Biochemist: The target is a bacterial DUF3883 domain-containing protein, with this sequence: MGELGEELVLNYEKWRLDQAGKSSLAERVEWISKVQGDGAGFDILSRNANGTDRYIEVKTTKLGELTPIYITRNELSFSQAKAEQYHVYRVFQFATKPKLFTKCGSLDRIGRLEAVEWVGRW

The starting minibinder is: MDPDDWDDIFLSFEPSDDEDTFDFEFVVYDADGRAPFRFRATVNDDGELSDVEFHDLSGALSLFSSSDLSDRRTRRFKELIKSVFRAIRAAL

The two are predicted to dock like this:
């Protein structure tokens, strides 16, 4: 399901840029999480219409709009480093009537974070 | 009008009168709540489109028809539709 949500966003971004007359930018949209794995801290490298990078994290659920997202330390750190270009694309109701909304900013700014997992060391 | 400001998308597949087909709708909303792009079609089990109609509600690249579905600009839109269709079928 997560991979299918990423594919939806990938194709949407290519279409979005093409609709703006930015075919060359649309061609440069990349599925980073598939090509490079999850280490980059985001899933899709897209572009704003002015050509600057748009870093997209895709969070997919078959549930409703208010369903929490789960984030990693790597995703949080990247979002803080690239806050003005970092976007969360929230795909929800995915198995029925998919909807998408977007948020721009670091993960700690666009939402409220709660710790749910700890790494213990001695 | 600026696609960077498109922030809500609605997609749906609804069973049509024909058991083997679905009514597909795709709407984009801008920050002002207007719908600059709306597309409707019938989709079969293979993802093929028929009865295509669109509503040009914006000044963007908005002029396409059923005949335009074969041109290069509509290829990305077909890939978008296919990805949604695959996702919904996988969930069923």

Structures and outcomes alike are computed by a model that predicts and rates the interface, so nothing here is measured.

Does Asp4Ser make this binder stickier to the target?

Structural biologist: No, it is predicted to be less sticky. The binder's Asp4 sits in a loop, forming salt bridges with target Arg16 and Arg54 and a hydrogen bond to the backbone of Ala49. With serine, the model cannot place the binder reliably, probably because a neutral side chain cannot pair with those arginines. The starting design remains the baseline.

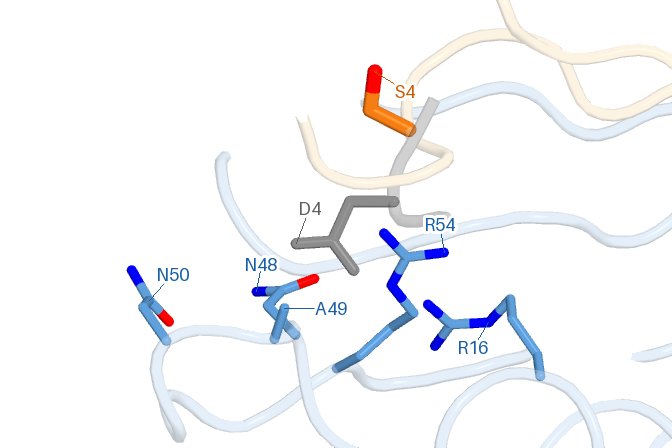
Asp4Ser laid onto the earlier pose near target Arg16, Ala49 and Arg54, with the old side chain gray, the new one orange and target residues blue. These views use one predicted model apiece and draw its polar contacts as dashes; only those that persist from model to model count as bonds in the text.

Biochemist: If the binder carried Asp8Leu and Arg73Trp, would its binding get stronger?

Structural biologist: No, predicted binding stays about the same, so neither is kept. Strand position 8 only grazes the target either way. On the binder's helix, Arg73 just brushes target Asp18, whereas tryptophan rests against Trp15 and Gln19. But binder Val28 and Phe37 lose touch with Trp15, so one contact may simply replace others.

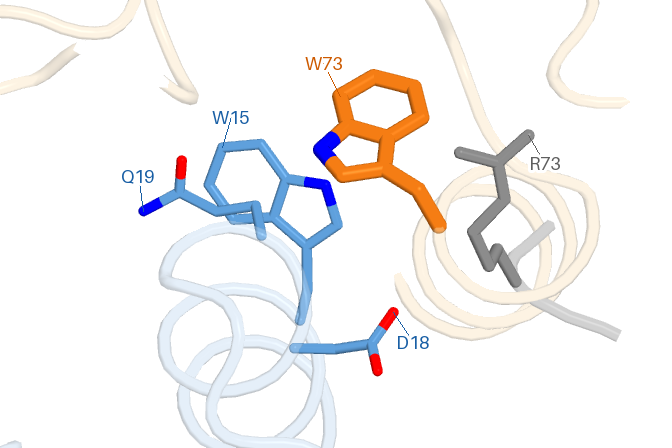
Arg73Trp beside target Trp15, Asp18 and Gln19.

Biochemist: Would a candidate with Arg76Lys and Leu80Val bind more weakly than the baseline, or more strongly?

Structural biologist: Much more weakly, the model predicts, and it finds no dependable pose. In the baseline's helix, Arg76 forms a salt bridge with target Asp18, while Leu80 lies against target Asn11 and Tyr12. Lysine keeps the charge, but valine is shorter and less suited to a helix. That makes valine my suspect, though the changes come together. Both are dropped.

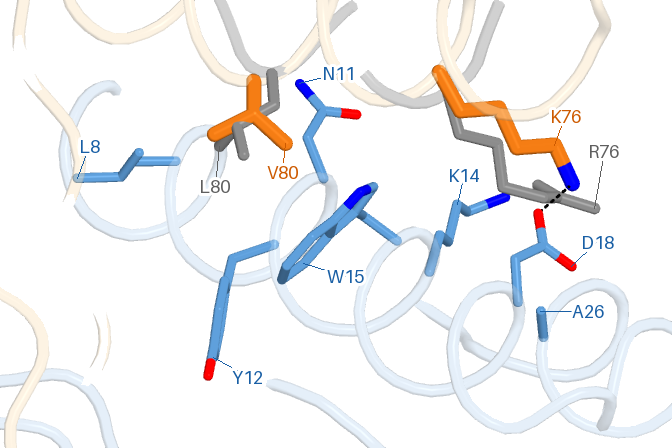
Arg76Lys and Leu80Val near target Asn11, Tyr12, Trp15 and Asp18.

Biochemist: Is the candidate with Leu61Phe and Ser83Arg a stronger or weaker binder?

Structural biologist: Weaker in the prediction, with an uncertain placement, so the baseline stands. The binder's loop residue Leu61 touches target Gln19, and its helix residue Ser83 touches Glu7. Arginine could in principle pair with that glutamate, but both replacements are bulkier, and either might crowd the interface.

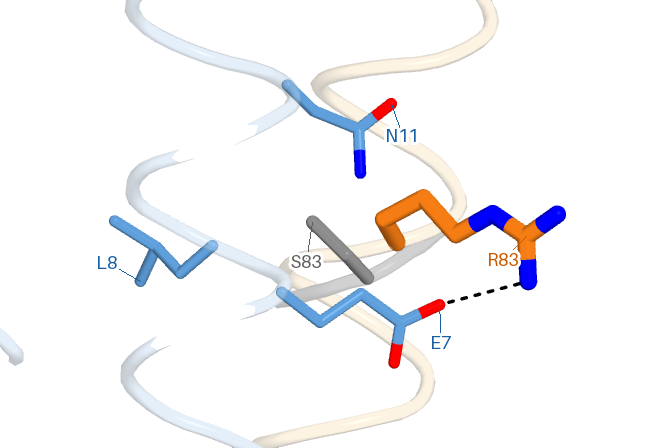
Ser83Arg near target Glu7, Leu8 and Asn11.

Biochemist: Are Trp6Glu and Ala90Phe predicted to strengthen or weaken binding?

Structural biologist: To weaken it, and no convincing pose emerges. The binder's Trp6 lies against target Trp15 and Arg16, offering a broad ring that glutamate cannot imitate. Its Ala90 hardly reaches target Leu4. Losing the ring is a plausible cause, but the added phenylalanine could contribute. Neither stays.

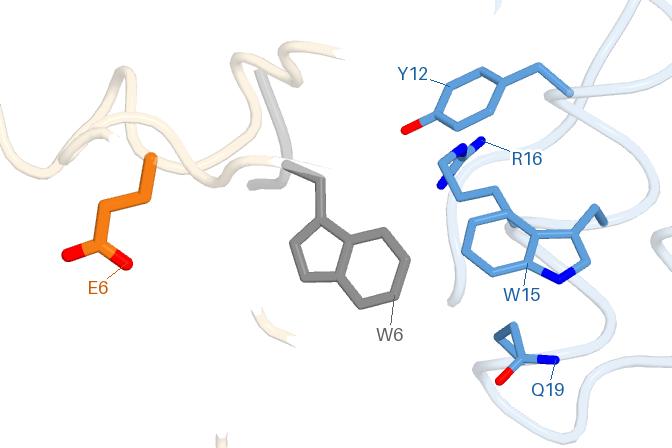
Trp6Glu laid onto the earlier pose near target Tyr12, Trp15, Arg16 and Gln19.

Biochemist: Would Ser12Asp with Arg76Lys hurt the binder's grip?

Structural biologist: No, predicted binding holds steady. On the binder's first strand, Asp12 adds a salt bridge to target Lys97, which serine merely touched, while binder Glu14 stops packing there. Lys76 keeps the bridge to target Asp18 and adds one to Glu27. Lysine thus seems tolerable, which points further toward Leu80Val in the earlier pair. The extra charge pairs bring no net gain, and the baseline stays.

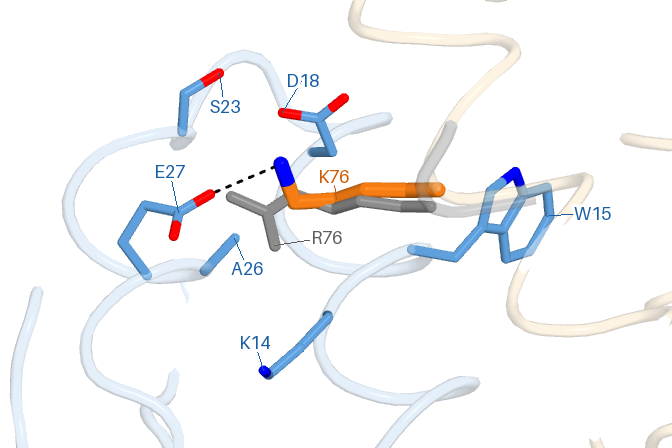
Arg76Lys among target Lys14, Trp15, Asp18 and Glu27.

Biochemist: Do Met1Phe and Ala87Leu make the binder stickier?

Structural biologist: Yes, it is predicted to be stickier, and this becomes the baseline. Binder position 1 makes no lasting contact before or after. On the helix, Ala87 touches target Phe94, while leucine reaches both Phe94 and Leu4, and nearby binder Ala90 now meets target Met1. Better filling of this hydrophobic patch is the likely reason, although the changes are not tested separately.

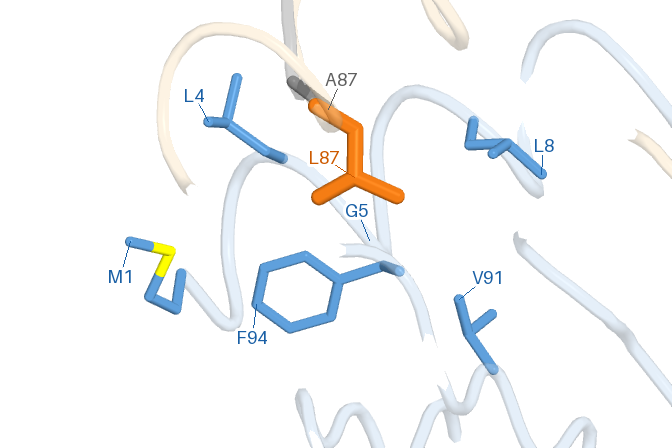
Ala87Leu among target Met1, Leu4, Leu8 and Phe94.

Biochemist: If it carried Pro3Glu and Ser83Tyr, would binding get stronger?

Structural biologist: No, it is predicted to weaken sharply, leaving no trustworthy pose, and both are discarded. The binder's Pro3 rests on target Ala20 and makes a backbone hydrogen bond with Arg16, so glutamate may loosen a well-placed loop. Tyrosine again puts bulk at binder position 83, beside target Glu7. Room may be limited there, but each large replacement comes with another change.

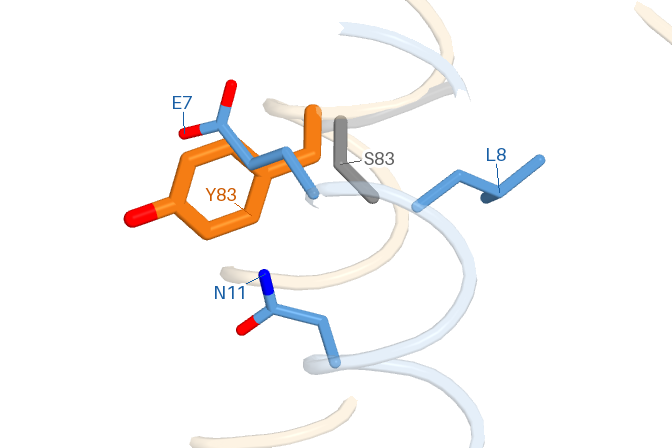
Ser83Tyr near target Glu7, Leu8 and Asn11.

Biochemist: Would the Ile9Val candidate bind more weakly or more strongly than the baseline?

Structural biologist: More weakly, going by the model, so isoleucine stays. The binder's Ile9 packs against target Tyr12 and Leu100 and pairs backbones with Leu100. Valine keeps only Tyr12, and the backbone bond from binder Asp7 to target Thr102 also goes. One extra carbon apparently helps seat the binder's strand against the target's.

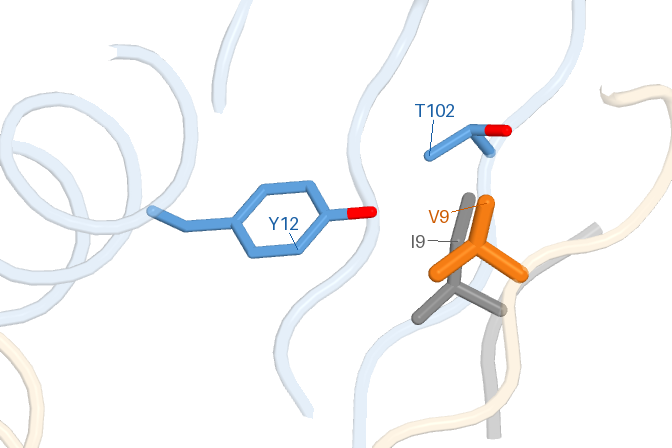
Ile9Val near target Tyr12 and Thr102, with the old binder laid onto the new pose.

Biochemist: Is the candidate with Phe37Ile and Glu79Arg a stronger or weaker binder?

Structural biologist: Weaker, as modelled, and it is set aside. From the binder's third strand, Phe37 contacts target Trp15. Isoleucine holds no steady contact, and binder Trp6 also loses Trp15. Helix position 79 only skims target Asn11 with either charge, so I suspect the thinner packing around Trp15.

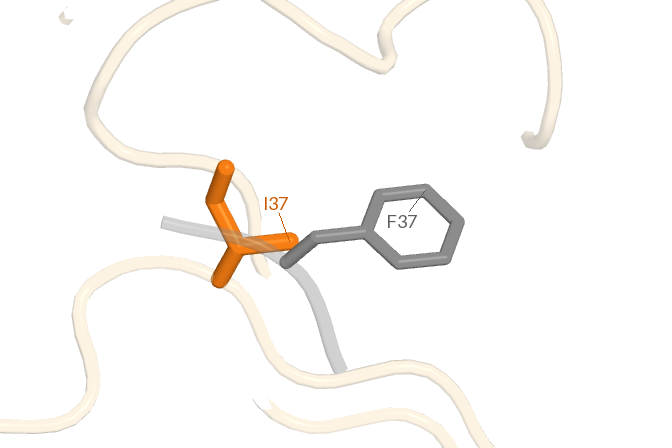
Phe37Ile, with the old binder laid onto the new pose and no target residue close enough to be drawn.

Biochemist: Are Asp8Asn and Leu11Phe predicted to strengthen or weaken binding?

Structural biologist: To strengthen it, and both enter the baseline. Binder position 8 remains at the fringe of target Leu100 and Phe101. Like leucine, Phe11 packs against target Pro98 and bonds to its backbone, but it also reaches target Leu8, which binder Val84 lets go. Elsewhere, binder Phe37 and Asp56 pick up target Gln19. The larger ring plausibly fills the space better, though I cannot exclude help from asparagine.

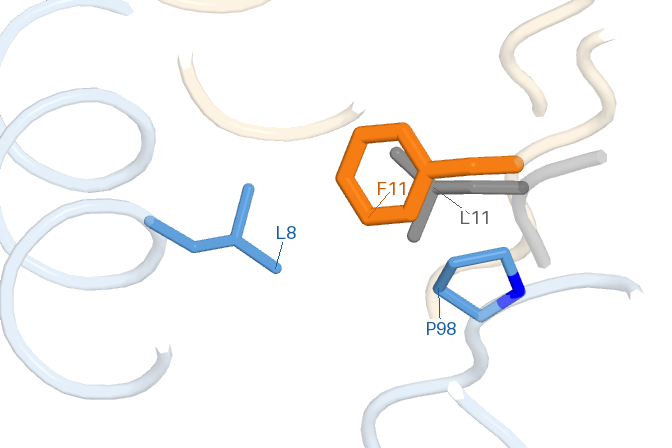
Leu11Phe beside target Leu8 and Pro98.

Biochemist: Would Asp7Glu with Phe26Ser hurt the grip?

Structural biologist: Yes, predicted binding weakens greatly, so neither is carried forward. Binder Glu7 preserves aspartate's backbone bond to target Thr102. But Phe26, on the binder's second strand, lies against target Tyr12 and Trp15, and serine holds neither. Binder Phe11 also loses target Leu8. A gap in the aromatic cluster seems the likelier explanation.

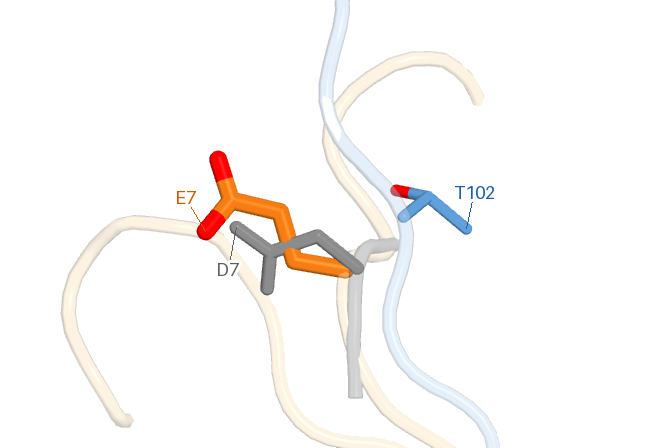
Asp7Glu beside target Thr102.

Biochemist: Does Ile88Trp make the binder stickier?

Structural biologist: Yes, the prediction is stickier, and this is the new baseline. Near the end of the binder's helix, Ile88 touches target Pro98. Tryptophan keeps that contact, adds Ala95, and hydrogen-bonds to the backbone of Ala95 and Thr96. Binder Val84 also settles against target Leu8 and Pro98. This change stands alone, so it earns the credit, probably because tryptophan offers this target loop both a broad surface and a hydrogen-bond donor.

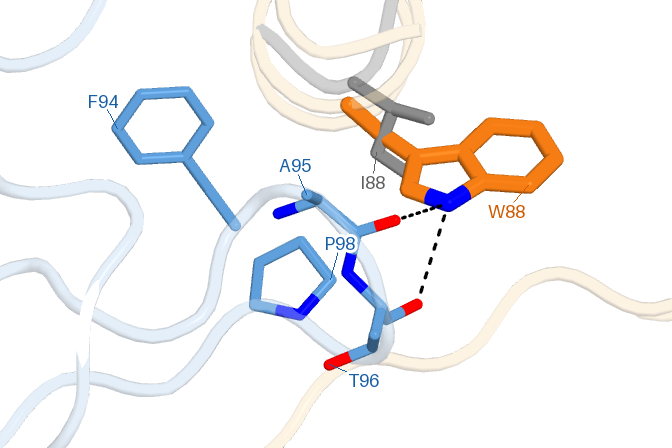
Ile88Trp against target Phe94, Ala95, Thr96 and Pro98.

Biochemist: If the binder carried Phe11His and Arg86Ile, would binding get stronger?

Structural biologist: No, it is expected to weaken a great deal, and both are rejected. Binder His11 scarcely meets target Lys97 and Pro98, giving up phenylalanine's packing and backbone bond. On the helix, Ile86 gains target Leu4 but forfeits arginine's salt bridge with Glu7. A polar ring in a hydrophobic spot and a lost charge pair could both matter.

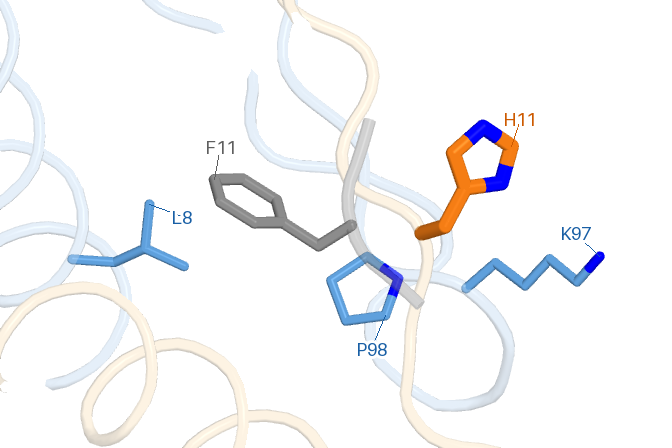
Phe11His near target Leu8, Lys97 and Pro98.

Biochemist: Would a candidate with Asn8Trp and Arg76Gln bind more weakly or more strongly?

Structural biologist: Probably neither; the predictions are roughly equal, so the baseline is unchanged. Binder Trp8 reaches target Glu65, Phe92 and Phe101, where asparagine makes little contact. Gln76 loses arginine's salt bridges to target Asp18 and Glu27, but hydrogen-bonds to Asn11 and no longer puts a positive charge beside Lys14. Gains and losses may cancel, or neither position may matter much.

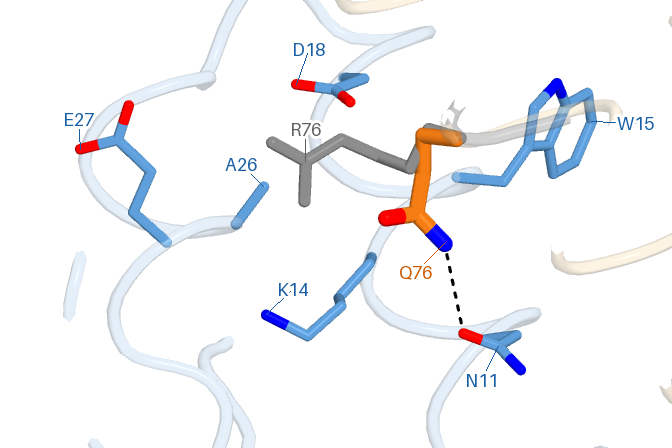
Arg76Gln near target Asn11, Lys14, Asp18 and Glu27.

Biochemist: Is the candidate with Phe37His and Leu87Arg a stronger or weaker binder?

Structural biologist: Far weaker by prediction, so neither is adopted. Binder His37 only brushes target Trp15 and Gln19, where phenylalanine packs. Arg87 still touches target Leu4 and Phe94 but brings a charge to that hydrophobic patch, and binder Trp88 loses its hydrogen bond to target Ala95. Either change could be responsible.

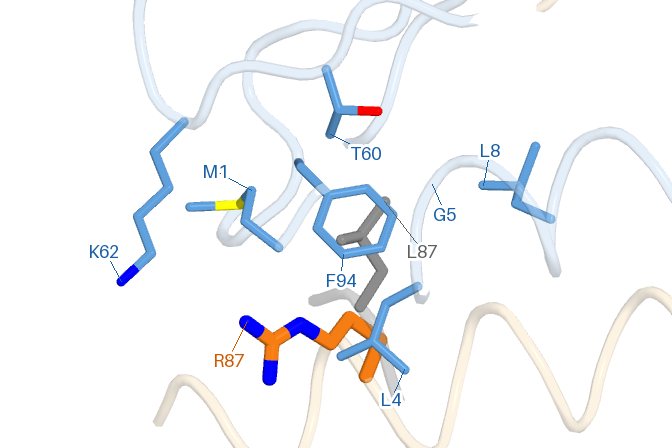
Leu87Arg among target Leu4, Leu8, Lys62 and Phe94.

Biochemist: Which design comes out best overall?

Structural biologist: The one carrying Met1Phe, Asp8Asn, Leu11Phe, Ala87Leu and Ile88Trp. It is predicted to bind far better than the start, with a confidently modelled interface. Its sequence is: FDPDDWDNIFFSFEPSDDEDTFDFEFVVYDADGRAPFRFRATVNDDGELSDVEFHDLSGALSLFSSSDLSDRRTRRFKELIKSVFRLWRAAL

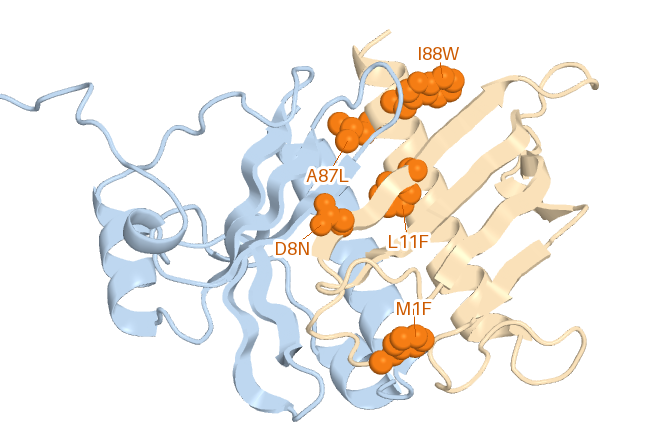
The final complex, with the target pale blue, the binder pale orange and side chains that differ from the start as orange spheres.

Biochemist: So what does this target want from a binder?

Structural biologist: The predictions favor well-filled hydrophobic contacts along a paired strand and a helix. On the binder's strand, that means Ile9 against target Tyr12 and Leu100, and Phe11 against Leu8 and Pro98. On its helix, it means Leu80 against target Tyr12, Leu87 between Leu4 and Phe94, and Trp88 bonding to the Ala95–Thr96 backbone. Aromatic rings at binder positions 6, 26 and 37 surround target Trp15, and an acid at position 4 meets target Arg16 and Arg54.

They argue against shrinking those hydrophobic residues or making them more polar, and more tentatively against bulk at binder position 83 or giving up binder Arg86's bridge to target Glu7. Binder positions 8 and 76 appear more forgiving. The evidence is cleanest for Asp4, Ile9 and Trp88, since the other positions are only changed in pairs.